Mutating a minibinder against a Flavobacteriaceae BLUF domain protein

The target is a BLUF domain-containing protein from Flavobacteriaceae. All structures and binding outcomes here are computed, and none comes from an assay.

Target sequence: MIHTICYTSKTNNLSKEAVEAIFAKTYTNNSLKNITGILLHGMDDFFQVLEGPEDVIVPLFEDVICKDERHSDIFTIINKPKPKALFANYSSTFNIVRNADQLENLKLYLRANKESTTAEKMQRLLEPFLIVL

Starting design: NREAEAARLLANAKLRLPRRDPDTGIYYELVESGGKYYAFNISTPESAKTDFTEISRAEFQRLFDEAMDQ

Here is the predicted structure of the unmutated complex.
């Protein structure tokens, strides 16, 4: 089982430089901990998926992410064990999604996973970000 | 007017997730826009233009969780 957390949050007009700093730190830290998933920013929101062992993912979310003052109003979409990592075959590392082309490639990957209801719903949840990226 | 408001809410929506009410069979789309939460009746294109209701964050979360499990 792979523990999966998916959430959105409000960034309250973070500068582009502040967002890039968060992107770089998140990529490095999550890759070092063998966490897969995505992080993107659009519409003044973060959207993030974290996948890995429960004893890594849950403390990261509860003790670090939820307490980070650079965002607020966290809305939890998924927080439970899953049979497999949704992004296991997309990349071996954590992914920062910076532009519409990268997000479209991600959506194509999710669409190819036709038997996963989670992948289908994730595609729908990502649609608004394609408009703004 | 109602149609203009619906169009604005949907254009600025940050969360959108369709669900089917298991009791009535009616299709709704759960929408978060501008920090507020809505249910849009999407049974027809015409209903989606006018038949929407603001709901509480707690009700939105409950319905959203149900929809994610469908």
């Amino acid at each position: 089982m792979i523990h999966t957390i998916c959430y959105t949050s409000k960034t309250n007009n973070l500068s582009k430089e502040a967002v890039e700093a968060i992107f770089a730190k998140t990529y490095t830290n999550n890759s070092l901990k063998n966490i897969t998933g995505i992080l993107l920013h659009g519409m003044d929101d973060f959207f993030q998926v974290l996948e890995g062992p429960e004893d890594v993912i849950v403390p990261l979310f509860e003790d670090v992410i939820c307490k980070d003052e650079r965002h607020s109003d966290i809305f939890t979409i998924i927080n439970k064990p899953k049979p497999k990592a949704l992004f296991a075959n997309y990349s071996s590392t954590f992914n920062i999604v910076r532009n519409a082309d990268q997000l479209e490639n991600l959506k194509l990957y999710l669409r190819a996973n036709k038997e996963s209801t989670t992948a289908e719903k994730m595609q729908r949840l990502l649609e608004p970000f394609l408009i703004v990226l | 007017n109602r149609e203009a408001e619906a169009a604005r809410l949907l254009a600025n929506a940050k969360l959108r997730l369709p669900r089917r009410d298991p009791d009535t069979g009616i299709y709704y789309e759960l929408v978060e826009s501008g920090g507020k939460y809505y249910a849009f009746n999407i049974s027809t294109p015409e209903s989606a233009k006018t038949d929407f209701t603001e709901i509480s964050r707690a009700e939105f979360q409950r319905l959203f969780d149900e929809a994610m499990d469908q």

The 70-residue binder sits on the target through its first strand and third helix. On the strand, Lys14 forms a salt bridge with target Asp45, Leu15 touches target Phe75, and Leu17 and Pro18 lean on the target helix bearing Lys121, Arg124 and Leu125. The binder's helix, from Arg57 to Asp69, follows the target's Ile74 to Lys80 stretch. Each design below mutates the parent, meaning the best binder so far.

1. Asparagine goes in place of Phe64, which rests on target Phe75, Ile77 and Leu125, and methionine in place of Gln70, which grazes target Lys121. Predicted binding is severely impaired. No reliable pose emerges, plausibly because a small polar side chain cannot cover that hydrophobic patch.

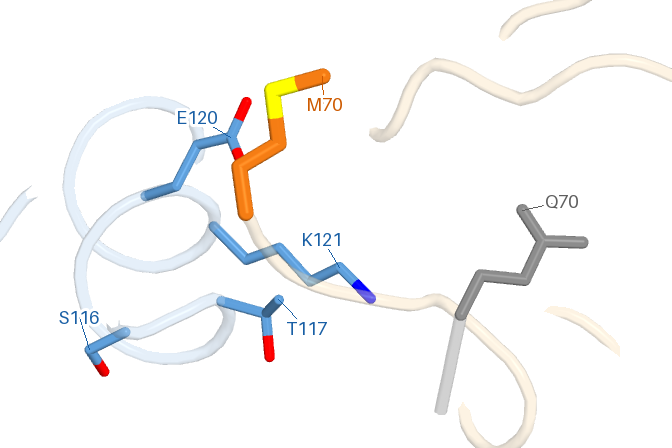
Methionine in place of Gln70, overlaid on the parent's pose near Thr117 and Lys121, with the old side chain gray, the new one orange and target residues blue. Each close-up shows one of several predicted models, with close polar atoms joined by dashes; some don't hold up in repeat predictions, and the text doesn't count them.

2. This design has methionine in place of both Phe64 and Arg57, which hydrogen-bonds to the backbone of target Ile74. Modelled binding is greatly diminished. The pose is uncertain, and either the missing ring or arginine's missing hydrogen-bond donors could be responsible.

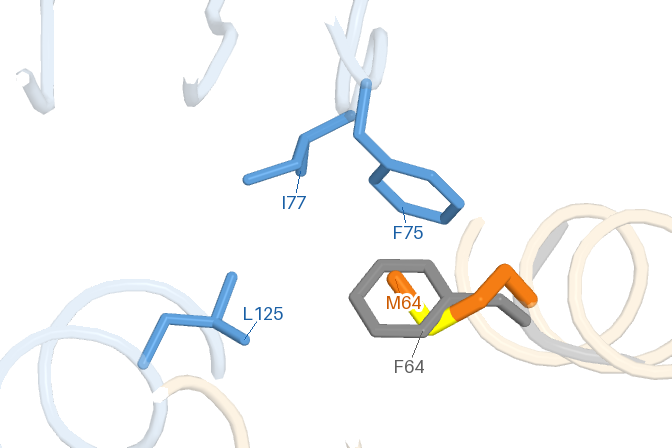
Methionine in place of Phe64, overlaid on the parent's pose beside target Phe75, Ile77 and Leu125.

3. Methionine in place of Phe64 now accompanies arginine in place of Lys14, which contacts target Met43 and Asp45. The predicted change in binding is an increase, making this the parent. Arg14 keeps the salt bridge and trades Met43 for a hydrogen bond to target Thr8, perhaps through its longer reach. Met64 rests on target Ile77, and binder Tyr37 meets target Phe75. Since Met64 is acceptable here, suspicion in design 2 shifts to position 57.

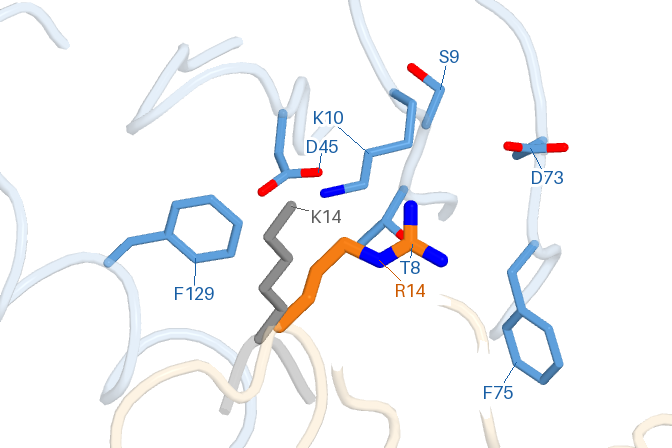
Arginine in place of Lys14, with target Thr8, Lys10 and Asp45.

4. Asparagine goes in place of Leu17, which lies against target Lys121, Arg124 and Leu125, and leucine in place of Ala67, whose backbone bonds to that lysine. Interaction is expected to be strongly disfavoured. The model cannot place the binder confidently. Asparagine probably suits the nonpolar stems of those side chains poorly, and Leu67 may add crowding.

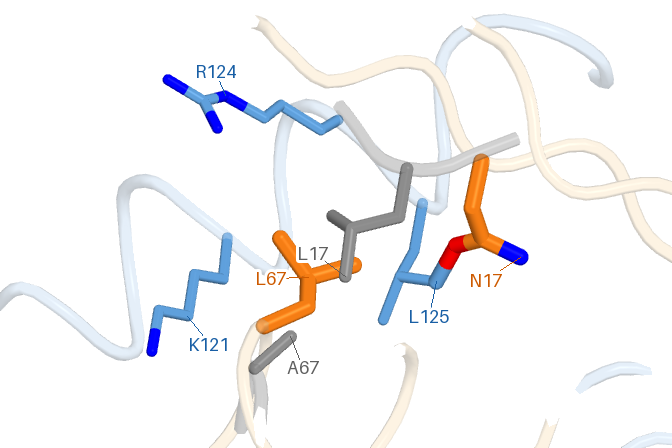
Asparagine in place of Leu17 and leucine in place of Ala67, near target Lys121, Arg124 and Leu125.

5. Valine in place of Arg16, which only brushes the target, comes with isoleucine in place of Met68, which spans target Ile77, Ile78, Lys121 and Leu125. Computed binding is impaired. Ile68 retains only the two isoleucines, suggesting that a shorter, branched side chain cannot bridge the target's strand and helix.

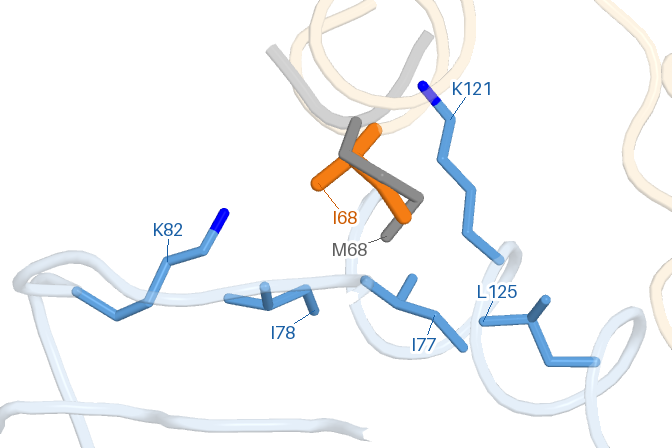
Isoleucine in place of Met68, among target Ile77, Ile78, Lys121 and Leu125.

6. Here we examine isoleucine in place of Lys36 and histidine in place of Asp65, neither of which holds a steady target contact. Predicted binding is enhanced, and both mutations carry forward. His65 lies against target Thr76 and Ile77 and hydrogen-bonds to the threonine's backbone and side chain, while binder Gln61 gains a bond to Thr76. Ile36 makes no lasting contact, so histidine is the likelier contributor, though it is not tested alone.

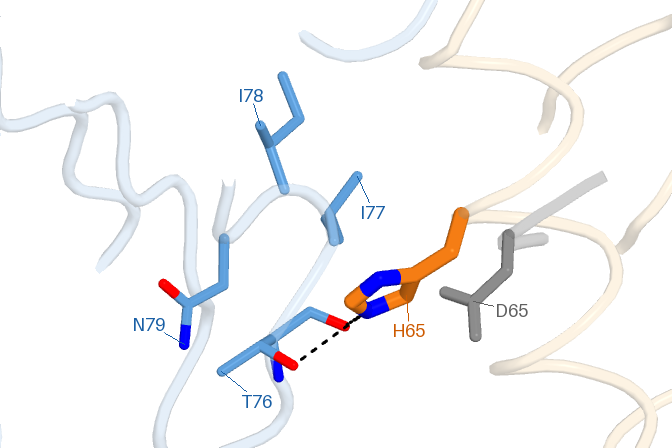
Histidine in place of Asp65, alongside target Thr76 to Asn79.

7. This design has methionine in place of Leu15, isoleucine in place of Leu17 and glutamine in place of Arg57. Leu15 and Arg57 touch target Phe75, the arginine also pairs with target Asp73, and Leu17 meets the target helix. The computed result is a large decrease in binding, with no dependable pose. Neutral glutamine cannot form the salt bridge, but altered packing may matter too.

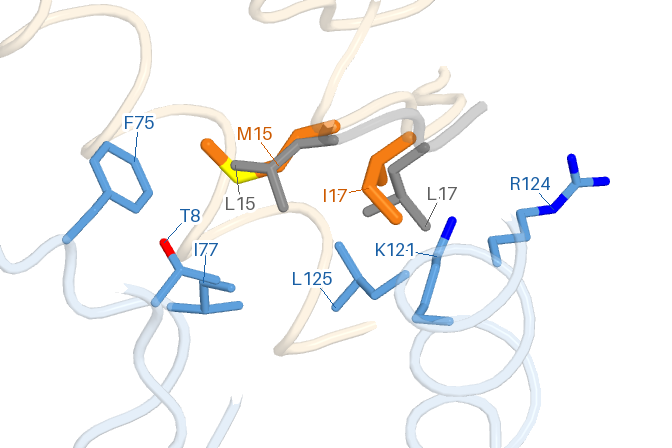
Methionine in place of Leu15 and isoleucine in place of Leu17, near target Phe75, Lys121, Arg124 and Leu125.

8. Phenylalanine returns in place of Met64, currently against target Ile77 and Leu125, with arginine in place of His65, the partner of target Thr76. Modelled interaction is heavily disfavoured. Phe64 regains target Phe75, but Arg65 keeps only the backbone bond to Thr76, and binder Leu17 and Tyr37 lose contacts. The histidine's close fit seems hard to replace.

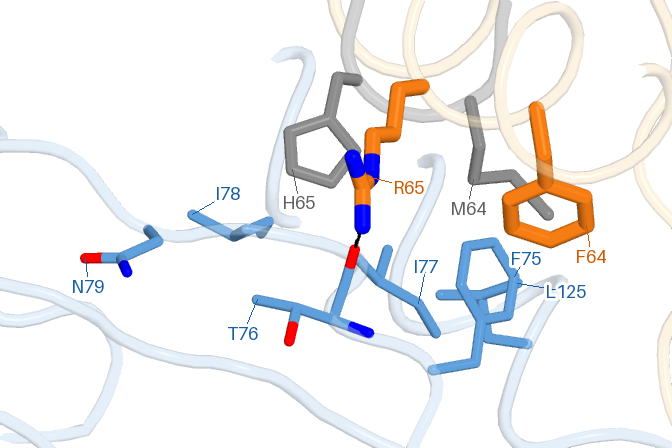
Phenylalanine in place of Met64 and arginine in place of His65, with target Phe75, Thr76, Ile77 and Leu125.

9. Threonine goes in place of Ala13, which skims target Met43 and Pro128, and leucine in place of Asp69, which forms a salt bridge with target Lys80. Binding is predicted to be badly impaired. No convincing complex appears, possibly because leucine offers the lysine no countercharge.

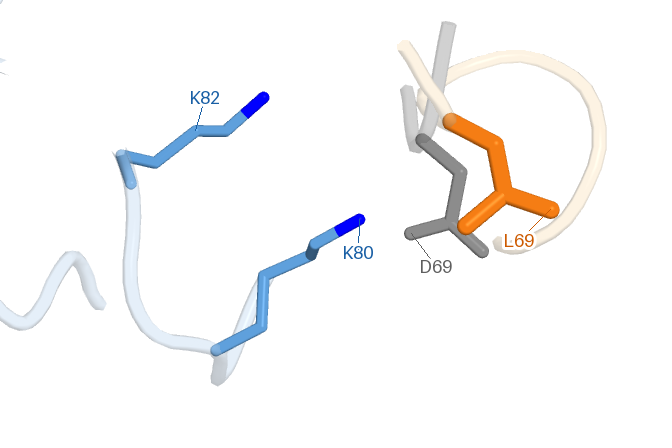
Leucine in place of Asp69, near target Lys80 and Lys82.

10. Next come lysine in place of Arg57, leucine in place of Met64 and glutamine in place of Asp69, residues whose target partners include Asp73, Ile77 and Lys80 respectively. Expected binding is sharply diminished, and the pose is unresolved. These substitutions look mild, but lysine offers fewer hydrogen bonds and glutamine has no charge. Their effects cannot be separated from leucine's.

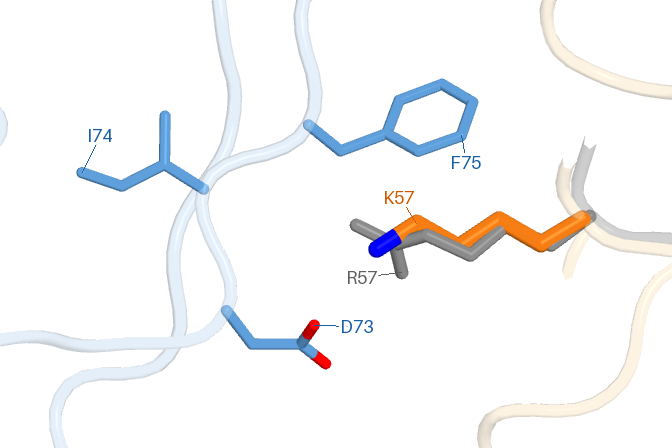
Lysine in place of Arg57, overlaid on the parent's pose by target Asp73, Ile74 and Phe75.

11. Glutamate in place of Gln61 and glutamine in place of His65 alter two hydrogen-bond partners of target Thr76. The prediction is a steep decrease in binding. Glu61 still touches target Phe75 but loses both bonds to Thr76, and Gln65 keeps only the backbone bond. A likely factor is that charged glutamate cannot donate a hydrogen to a backbone carbonyl.

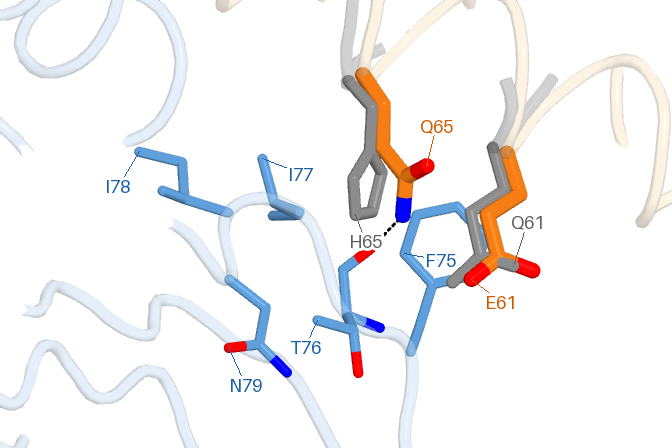
Glutamate in place of Gln61 and glutamine in place of His65, along target Phe75 to Asn79.

12. This design has serine in place of Arg14, phenylalanine in place of Leu17 and leucine in place of Met68, changing the partner of target Asp45 and two residues against target Lys121 and Leu125. Interaction is computed to be strongly disfavoured. The binder finds no clear position. Serine forfeits the salt bridge, and the reshaped hydrophobic residues may fit poorly.

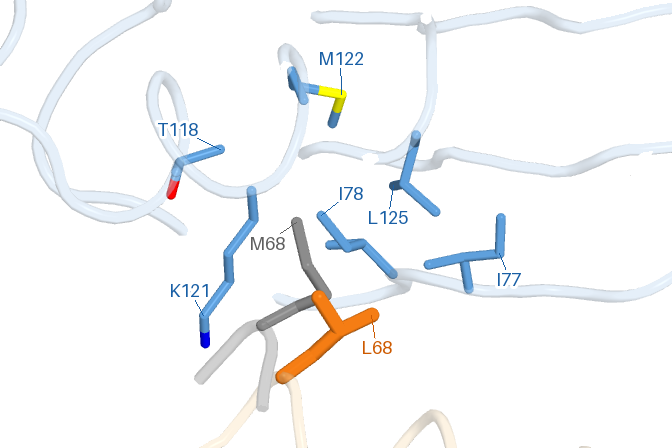
Leucine in place of Met68, among target Ile77, Ile78, Lys121 and Leu125.

13. Methionine goes in place of Phe60, which rests on target Phe75, and serine in place of Gln70, whose backbone now bonds to target Thr117. Modelled binding is impaired. Both contacts survive and Ser70 adds a bond to target Lys121, although binder Leu17 loses target Arg124. The contacts explain little, but Phe75 may prefer an aromatic neighbour.

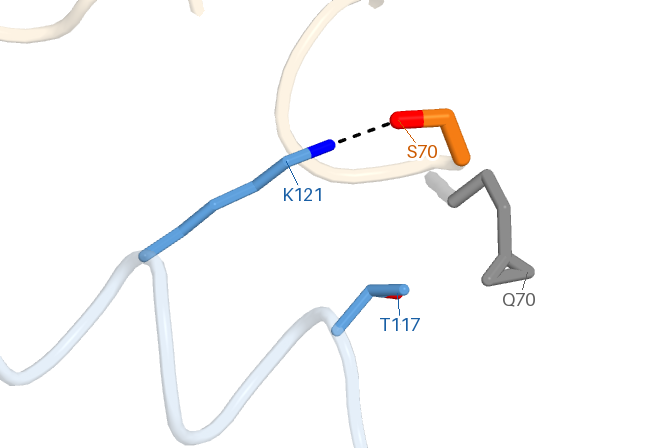
Serine in place of Gln70, with target Thr117 and Lys121.

14. Here histidine in place of Arg14 joins phenylalanine in place of both Arg57 and Met68. The arginines pair with target Asp45 and Asp73, and the methionine spans the target's strand and helix. Predicted binding is greatly diminished. No trustworthy pose results, as might follow from removing two positive charges and adding rigid bulk.

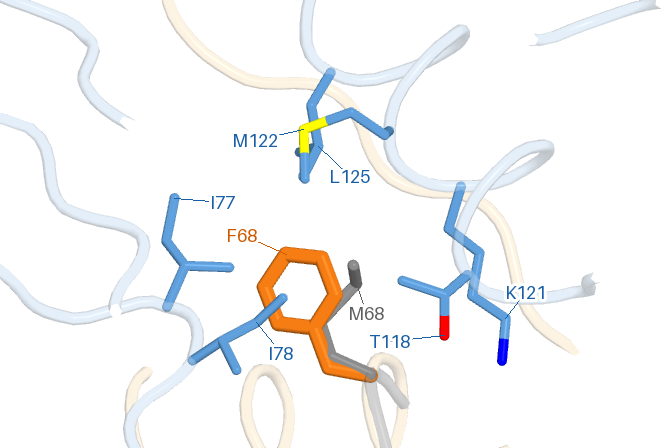
Phenylalanine in place of Met68, overlaid on the parent's pose among target Ile77, Ile78, Lys121 and Leu125.

15. Phenylalanine in place of Met64 is combined with glutamine in place of His65, both neighbours of target Ile77. The expected change is a large decrease in binding. Phe64 reaches target Phe75, but Gln65 holds only the Thr76 backbone, and binder Leu17 loses target Arg124 and Leu125. Designs 8 and 11 also replace His65, which points to its ring, though Phe64 may disturb Leu17 as well.

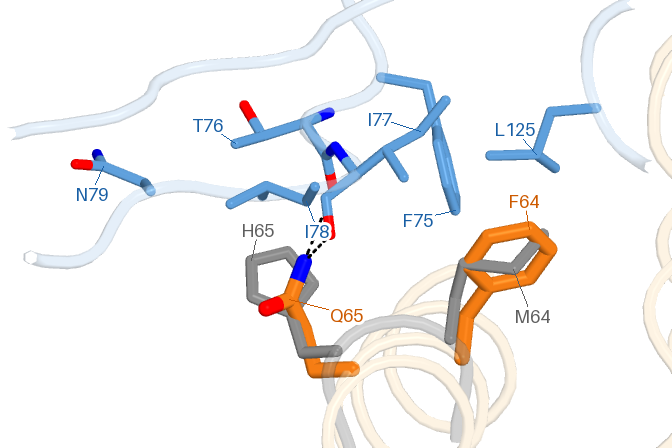
Phenylalanine in place of Met64 and glutamine in place of His65, with target Phe75, Thr76, Ile77 and Leu125.

16. Tyrosine goes in place of Leu15 and Phe60, both against target Phe75, and alanine in place of Leu17 at the target helix. Predicted interaction is heavily disfavoured, and the placement is doubtful. The tyrosines may crowd Phe75, while alanine probably leaves a gap.

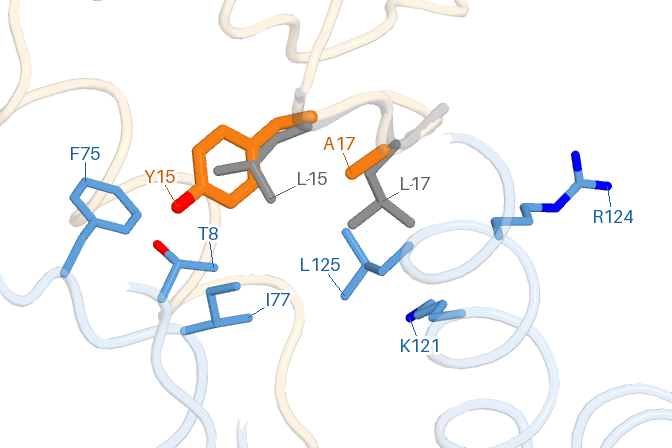
Tyrosine in place of Leu15 and alanine in place of Leu17, overlaid on the parent's pose near target Phe75, Lys121, Arg124 and Leu125.

17. This design has tryptophan in place of Arg19, glutamate in place of Thr24 and valine in place of Glu54, none of which steadily touches the target. Computed binding is improved, and all three are kept. The new residues also stay clear, but binder His65 gains a bond to the backbone of target Ile77, and binder Asp69 a salt bridge with target Lys82. Two other contacts with target Lys80 and Lys82 lapse. The effect appears indirect, and no single mutation can be credited.

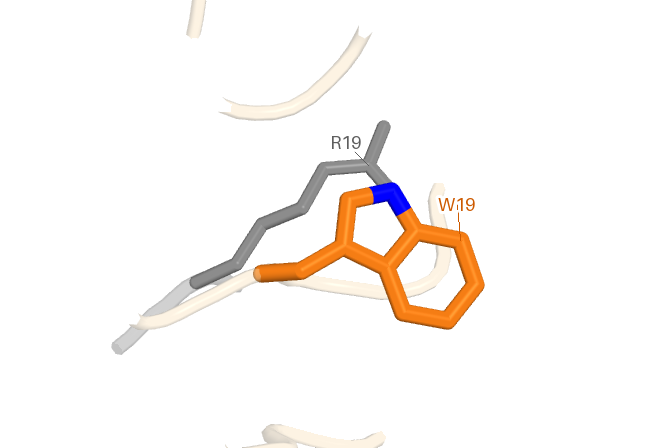
Tryptophan in place of Arg19, with no target residue close enough to be drawn.

Design 17 is the best overall, with a confidently modelled interface and far better predicted binding than the start. It carries Arg14, Trp19, Glu24, Ile36, Val54, Met64 and His65.

Final design: NREAEAARLLANARLRLPWRDPDEGIYYELVESGGIYYAFNISTPESAKTDFTVISRAEFQRLMHEAMDQ

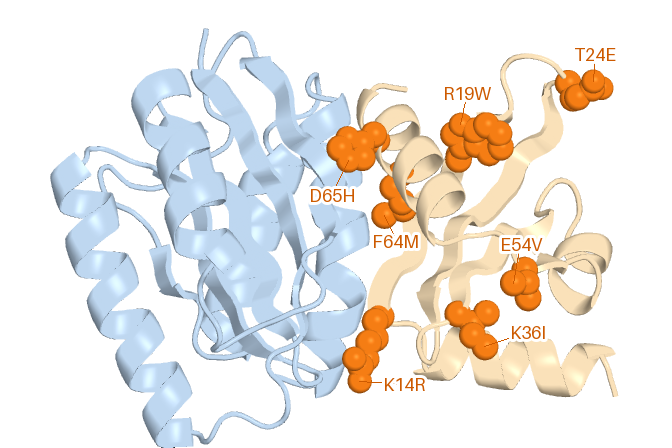
The final complex, with the target pale blue, the binder pale orange and side chains that differ from the start as orange spheres.

Every design changes several residues, so preferences at single positions remain inferences. The predictions favour a hydrophobic centre: binder Leu15 and Phe60 on target Phe75, flexible Met64 on target Ile77, long Met68 bridging the target's strand and helix, and Leu17 and Pro18 against that helix. Along the exposed target strand, they favour hydrogen-bond donors, with Arg57 at target Ile74, Gln61 at target Thr76, and His65 both bonding to and covering Thr76 and Ile77. At the edges they favour complementary charge, with Arg14 facing target Asp45 and Asp69 facing target Lys80 and Lys82.

They argue against removing those charges, putting small polar residues in the centre, shortening Met68, or replacing Leu17, Arg57 or His65, even with similar side chains.